# Editing a nanobody against a ribonuclease P protein

The starting design was a 115-residue nanobody set against a helix and neighbouring strands of the ribonuclease P protein component from the Patescibacteria group. All structures and changes in binding described here were computed rather than measured.

Target: MLKKKQRLSRAEFTNLLKQGRRLHSPYFSLLYMSAAETKCGLVVGKKIAKKATMRNKVRRQIYAIFGENLASLGKIYCVLLTRPNITSLSYLELKTEIEKAIKTIK

Starting nanobody: QVQLQESGGGLVQAGGSLRLSCAASGSVSSIAAMTWYRQAPGKQREWVATMNAGGRTDYASSVEGRFTLSRDNAKNTVYLQMNSLKPEDTAVYYCNLLDILSEYWGQGTQVTVSS

This is the structural model for those sequences.
Amino acid sequence: MLKKKQRLSRAEFTNLLKQGRRLHSPYFSLLYMSAAETKCGLVVGKKIAKKATMRNKVRRQIYAIFGENLASLGKIYCVLLTRPNITSLSYLELKTEIEKAIKTIK
Amino acid sequence: QVQLQESGGGLVQAGGSLRLSCAASGSVSSIAAMTWYRQAPGKQREWVATMNAGGRTDYASSVEGRFTLSRDNAKNTVYLQMNSLKPEDTAVYYCNLLDILSEYWGQGTQVTVSS
């Protein structure tokens, strides 16, 4: 599970918007930049599911996957932005897609 | 609080050009990234190009060299110049704006490239 100190602050997200690059998949996009430490953020779109419980499930899954991949991420800031079709993925499929994206941005 | 309106779509012959516009209105932040996506019939929405808040542009490999992003800050408008159009560019093109708190989408504009 991703710890609070490994989550982006508002100022760090602002910097990421100004300087970051964006990698895209059918299920999400990933905003990223080189940094002195590893921090992650998540934007879960309301359109991925009407029920907040489903959106919170997706949030927990993605933060768990980030927590498992901190070493692979290396020294970067990143934010994952969900797309509506992300809910069509099983946890294992979601993990596979996120881990592929992590390899690509390294 | 932000509304996005795409325009400039239409029917064009292969090899032709179009310029899409995405006009943002409302409480538009100076710290925002603007992205174009497209969705062809029966396919998933795919990324086309992004201009980050600092002005850097990045393009999908399928459009690089043919499509160019530009911005008119006075009009809060981002443009996508599409040259050397191909039938596979046929899609609904969507504008996306990401600021620090929110992500906004336009309604889309149809681009149809005939052979």

Numbering runs sequentially along each chain, with no antibody scheme. The binder's I31, L98 and I100 covered target R10, T14, L17, K18 and L81. Its CDR2 loop hydrogen-bonded to the target backbone from L17 to G20, while framework residues Y37 and W47 held target H24. Binder D58 formed a salt bridge with target R21, and binder E103 with target R22 and R83.

## Trial 1: I31→K and I100→L

In CDR1, I31 rested on target T14, L17 and K18; in CDR3, I100 lay against target R10 and T14. The pair ranked far lower than the start and could not be placed confidently. A lysine beside target K18 may have been repelled, though the edits were not separated.

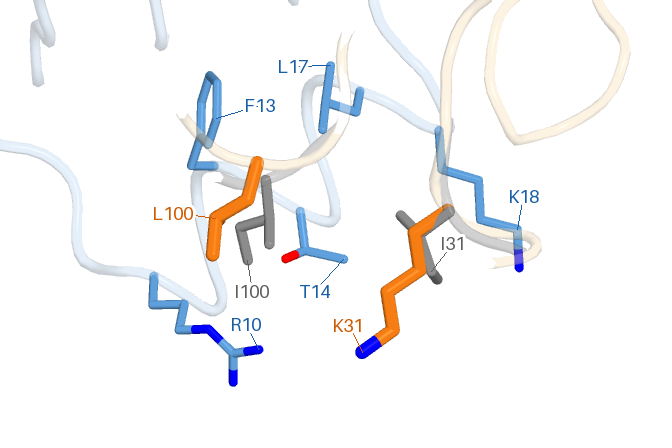
I31→K and I100→L near target R10, T14, L17 and K18, with old side chains gray, new ones orange and target residues blue. Each close-up shows one of several predicted models, with close polar atoms joined by dashes; the discussion ignores those that don't recur across predictions.

## Trial 2: L101→N

L101 in CDR3 only grazed target R10. Predicted affinity rose with asparagine, making this the running best. Contact stayed just as light, so it does not explain the gain; perhaps a polar residue suited this peripheral spot.

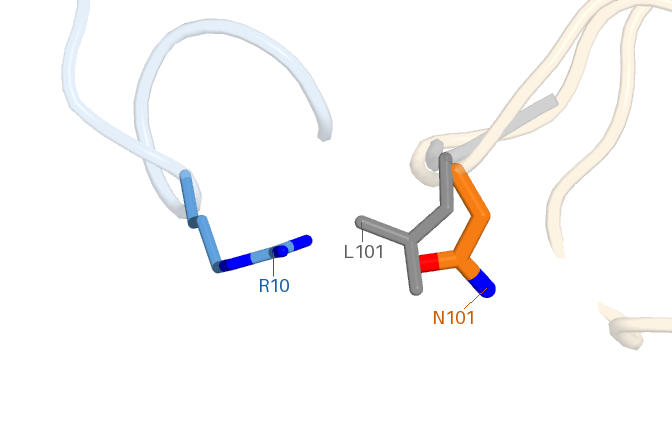
L101→N beside target R10.

## Trial 3: N96→Q and D99→M

Both CDR3 residues made marginal contacts, N96 with target R22 and D99 with target F13 and L17. By the model, the variant was far less likely to bind. No reliable pose emerged, possibly because one or both original residues helped shape the loop.

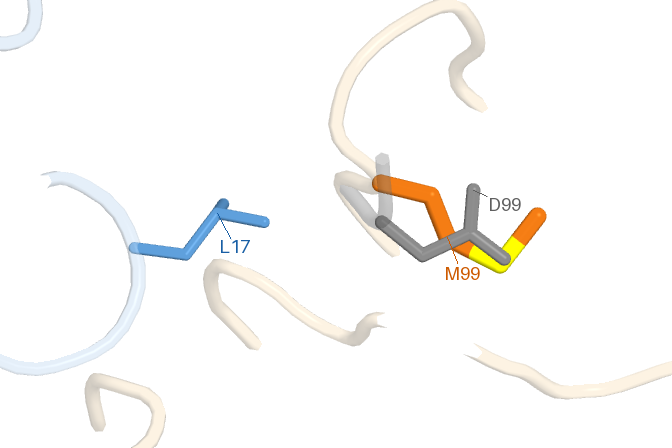
D99→M near target L17, overlaid on the earlier pose.

## Trial 4: L98→V and I100→V

In the running best, CDR3's L98 sat against target L17 and L81, and I100 against target R10 and F13. The double valine ranked higher and was carried forward. Both kept their partners, with V98 adding target F13 and V100 adding target T14. Binder N101 also settled on F13, while I31 left target K18. Shorter side chains may have let the loop fit more snugly, but neither edit can be credited alone.

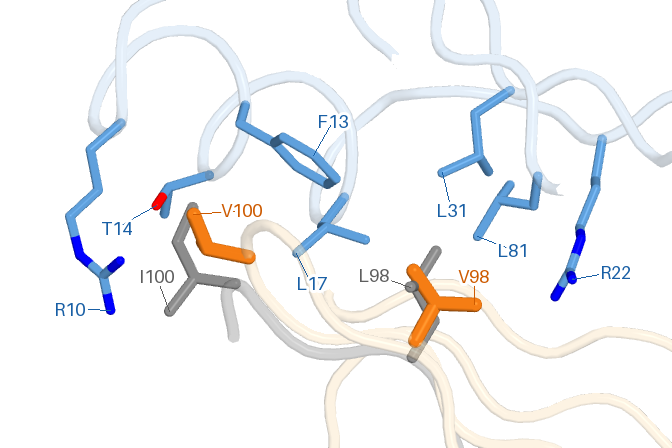
L98→V and I100→V among target R10, F13, T14, L17 and L81.

## Trial 5: T50→A

T50 in CDR2 brushed target R22 and H24. With alanine, predicted affinity fell. A50 retained only the faint H24 contact. Elsewhere, binder I31 regained target K18, and N101 traded target F13 for a hydrogen bond to R10. Threonine probably filled useful space despite touching so little.

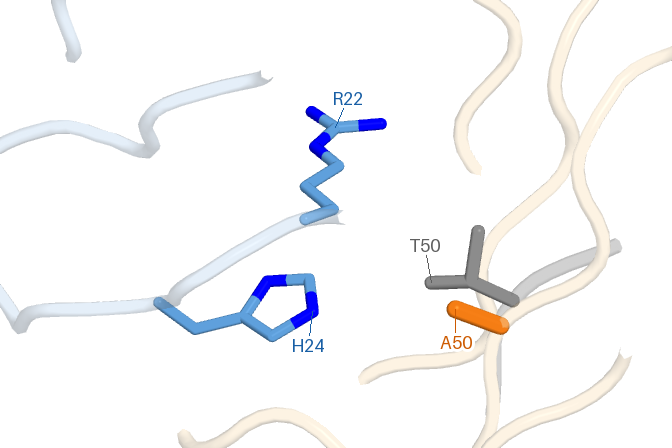
T50→A beside target R22 and H24.

## Trial 6: R56→P

CDR2's R56 lay against target R21, bringing like charges together. Proline ranked far lower, with no dependable placement. Any relief from repulsion was presumably outweighed by lost packing or by proline's constraint on the backbone.

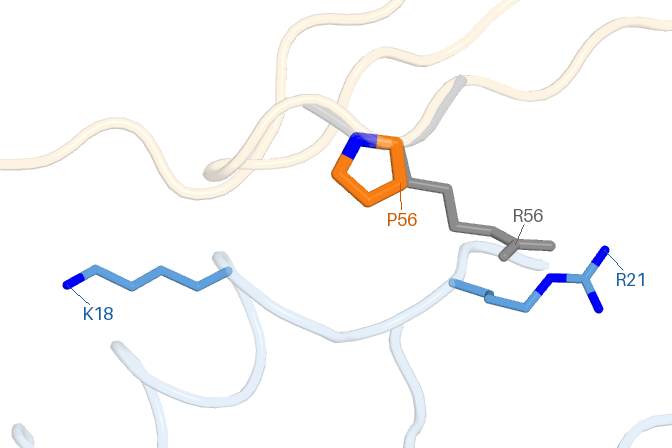
R56→P near target K18 and R21, overlaid on the earlier pose.

## Trial 7: G54→P and D58→N

Within CDR2, G54 shared a backbone hydrogen bond with target K18, and D58 paired with target R21. Predicted affinity dropped sharply, and the model found no convincing pose. Proline could have distorted the turn, while asparagine removed a complementary charge; either might have contributed.

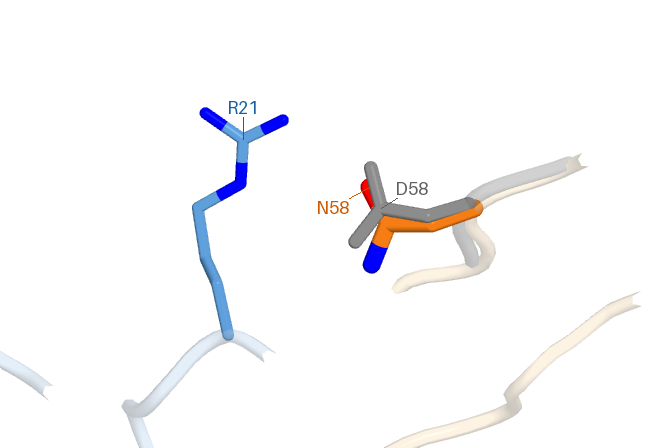
D58→N near target R21, overlaid on the earlier pose.

## Trial 8: D58→N

This time D58, the salt-bridge partner of target R21, changed alone. The design ranked lower than the running best. N58 made no stable contact and binder R56 came off R21, although I31 regained target K18. The negative charge seems to have mattered, perhaps also by letting the two arginines sit together. The steeper fall in trial 7 suggests that G54→P did additional harm.

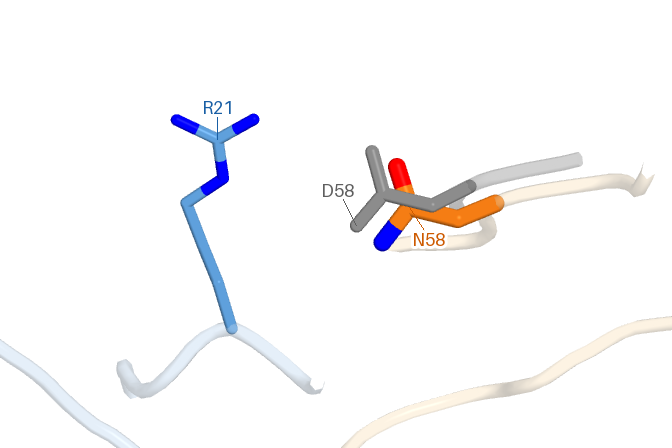
D58→N beside target R21.

## Trial 9: V100→L

V100 in CDR3 nestled against target R10, F13 and T14. Leucine made binding less likely, by the model. It kept those partners and reached target L17, but binder N101 lost its packing on F13. The longer side chain may have gained contact at its neighbour's expense.

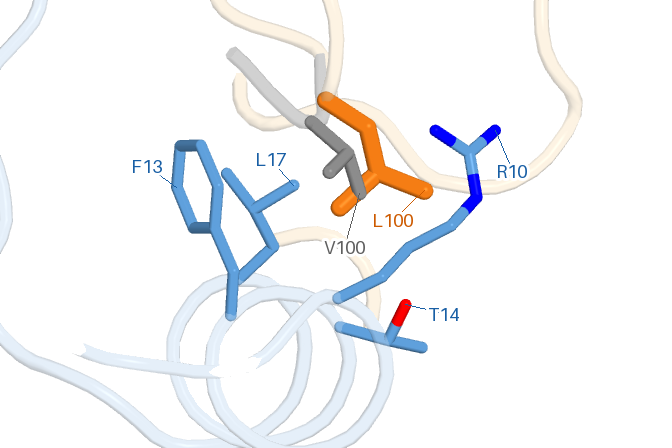
V100→L among target R10, F13, T14 and L17.

## Trial 10: T50→I and S102→F

T50 lightly touched target R22 and H24, and CDR3's S102 just reached target V43. Together the edits ranked far lower and left the pose uncertain. Both replaced a small hydroxyl-bearing residue with a larger hydrophobic one, so crowding at either site was plausible.

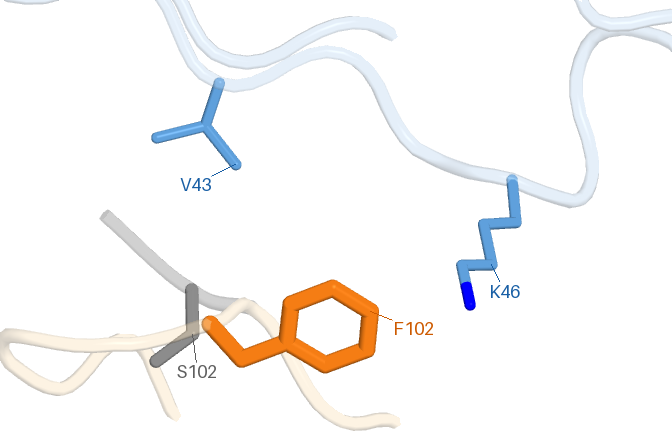
S102→F near target V43 and K46, overlaid on the earlier pose.

## Trial 11: A53→S

A53 in CDR2 pressed against target L17 and K18, its backbone hydrogen-bonded to that of L17. Serine brought a large fall in predicted affinity, with no trustworthy pose. So close to the target backbone, the added hydroxyl may have lacked room or a bonding partner.

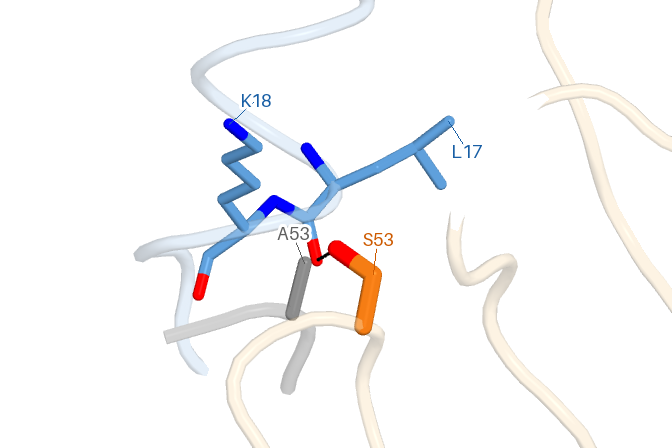
A53→S beside target L17 and K18.

## Trial 12: T35→S and N101→H

CDR1's T35 hydrogen-bonded to target R22, and CDR3's N101 leaned on target F13. This combination ranked lower. S35 kept its bond, while H101 exchanged F13 for a hydrogen bond to target R10. Binder Y37 gained a bond to target R22, and I31 regained target K18. The new contacts apparently did not make up for losing the F13 packing or threonine's methyl group.

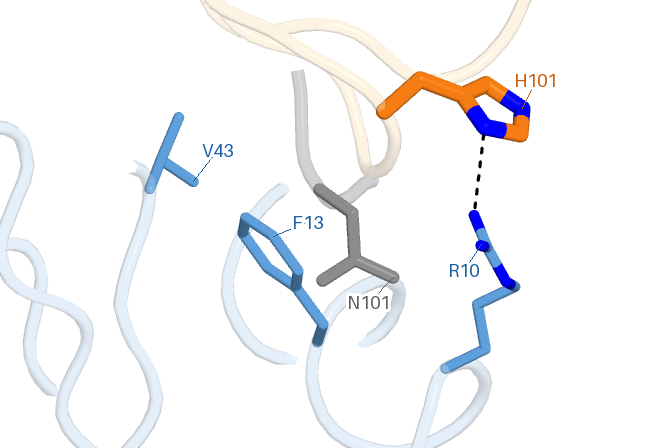
N101→H near target R10, F13 and V43.

## Trial 13: V98→Y

V98 in CDR3 occupied the hydrophobic patch formed by target F13, L17 and L81. The model judged the tyrosine variant far less likely to bind and could not settle on a pose. A large, polar-tipped ring probably did not fit where valine and leucine had.

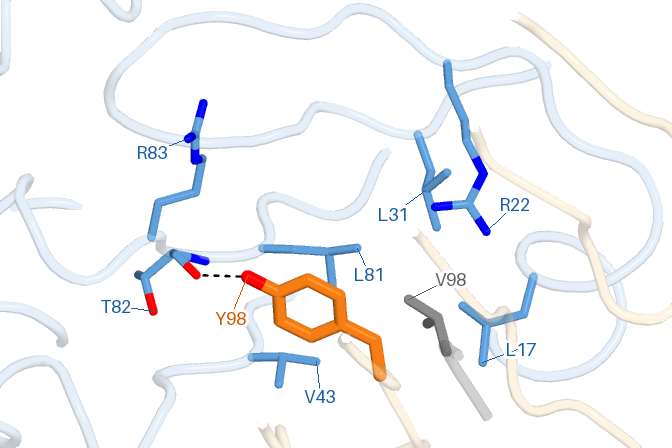
V98→Y among target L17, R22, L31, V43 and L81.

## Trial 14: A53→G

This edit removed the methyl group of A53, which contacted target L17 and K18. Predicted affinity rose, and the variant became the running best. G53 gave up that packing but kept the backbone hydrogen bond to L17, and binder I31 regained target K18. Taken with serine's result, this suggests a tight spot where glycine's size or flexibility eased the approach.

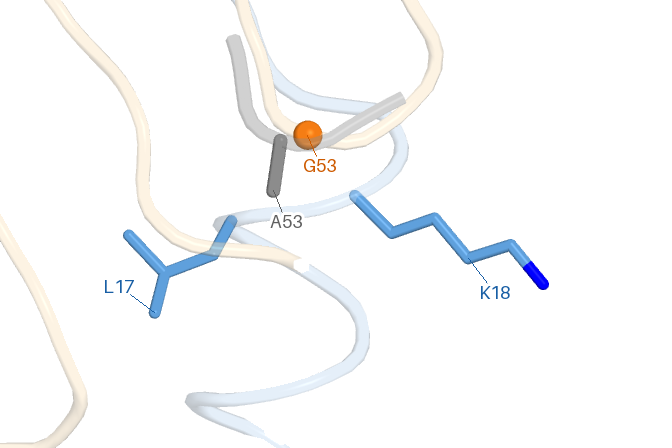
A53→G beside target L17 and K18.

## Trial 15: G53→H and V100→I

Binder G53 held its backbone bond to target L17, while V100 now touched target R10 and F13. The variant ranked far lower and had no reliable placement. Histidine in the tight CDR2 turn is the likelier cause, since earlier designs accommodated I100, but it was not tested alone.

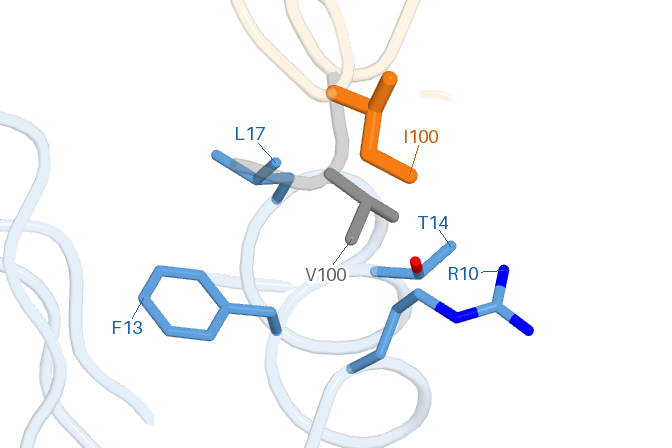
V100→I among target R10, F13, T14 and L17.

## Trial 16: E103→D

E103 in CDR3 formed a salt bridge with target R22 and lay along target L81. Shortening it lowered predicted affinity. D103 lost the bridge and only skimmed target V43, G45, L81 and T82, while binder N101 swapped target F13 for a hydrogen bond to R10. Aspartate had the charge but seemingly lacked the reach.

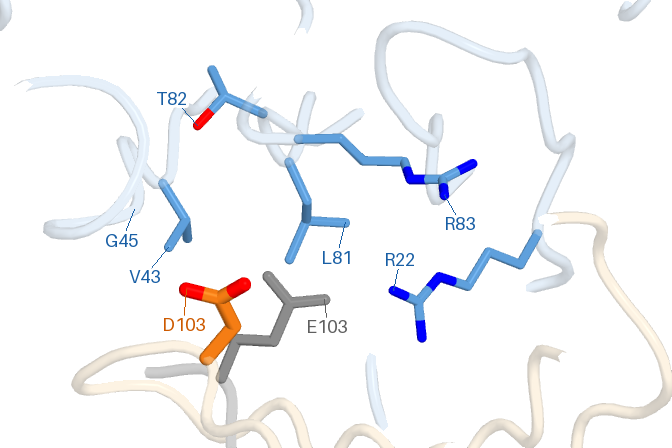
E103→D near target R22, V43, G45, L81 and T82.

## Trial 17: A33→G

A33 in CDR1 made only glancing contact with target L17. Without its methyl group, the design was far less likely to bind, by the model. The G33 backbone hydrogen-bonded to target R22, and binder T50 to target H24, but I31 lost its packing on target T14, L17 and K18. Glycine may have loosened CDR1 and let it drift from the helix.

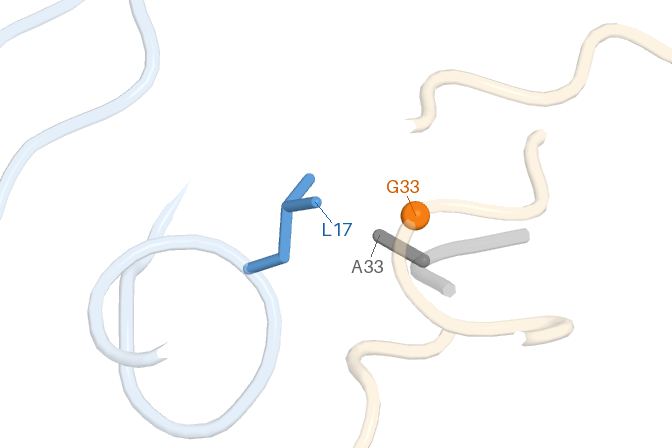
A33→G beside target L17.

## Trial 18: T50→I

T50 in CDR2, now just brushing target H24, was the only residue changed. Isoleucine ranked far lower, with no clear pose. Since alanine had also lowered the ranking, this site appears to prefer threonine's intermediate size, its hydroxyl, or both.

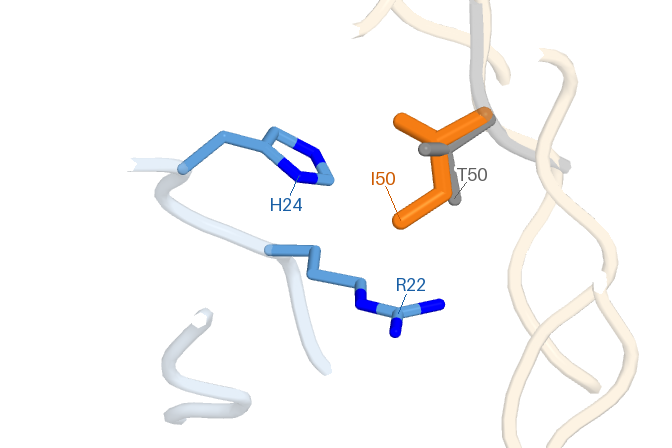
T50→I near target R22 and H24, overlaid on the earlier pose.

## The final design: A53→G, L98→V, I100→V and L101→N

The best design overall came from trial 14 and included the edits kept in trials 2 and 4. It ranked far higher than the start, with a confidently predicted interface.

Final nanobody: QVQLQESGGGLVQAGGSLRLSCAASGSVSSIAAMTWYRQAPGKQREWVATMNGGGRTDYASSVEGRFTLSRDNAKNTVYLQMNSLKPEDTAVYYCNLVDVNSEYWGQGTQVTVSS

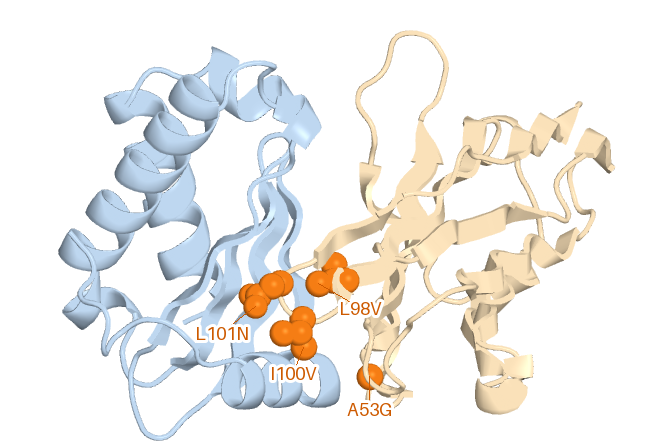
The final complex, with the target pale blue, the binder pale orange and side chains that differ from the start as orange spheres.

## What this target wants

The predictions favor compact hydrophobic side chains over the target's F13, L17 and L81 patch and the adjoining helix surface. The binder supplied V98 and V100, with N101 at the edge and I31 on the helix, apparently supported by A33. In CDR2 they favor close backbone pairing, with N52, G53 and G54 bonding to target L17, K18 and G20.

The target's arginines are best matched, in the model, by acids that can reach them: binder D58 for R21 and the longer E103 for R22. Binder T35 and N96 add hydrogen bonds to R22. The framework aromatics Y37 and W47, never edited, hold target H24, with threonine preferred nearby at binder position 50.

The predictions argue against added bulk at binder positions 50, 53, 98 and 100, proline in CDR2, and neutralizing D58 or shortening E103. They also discourage trimming A33 or T50, both of which mattered despite scarcely touching the target.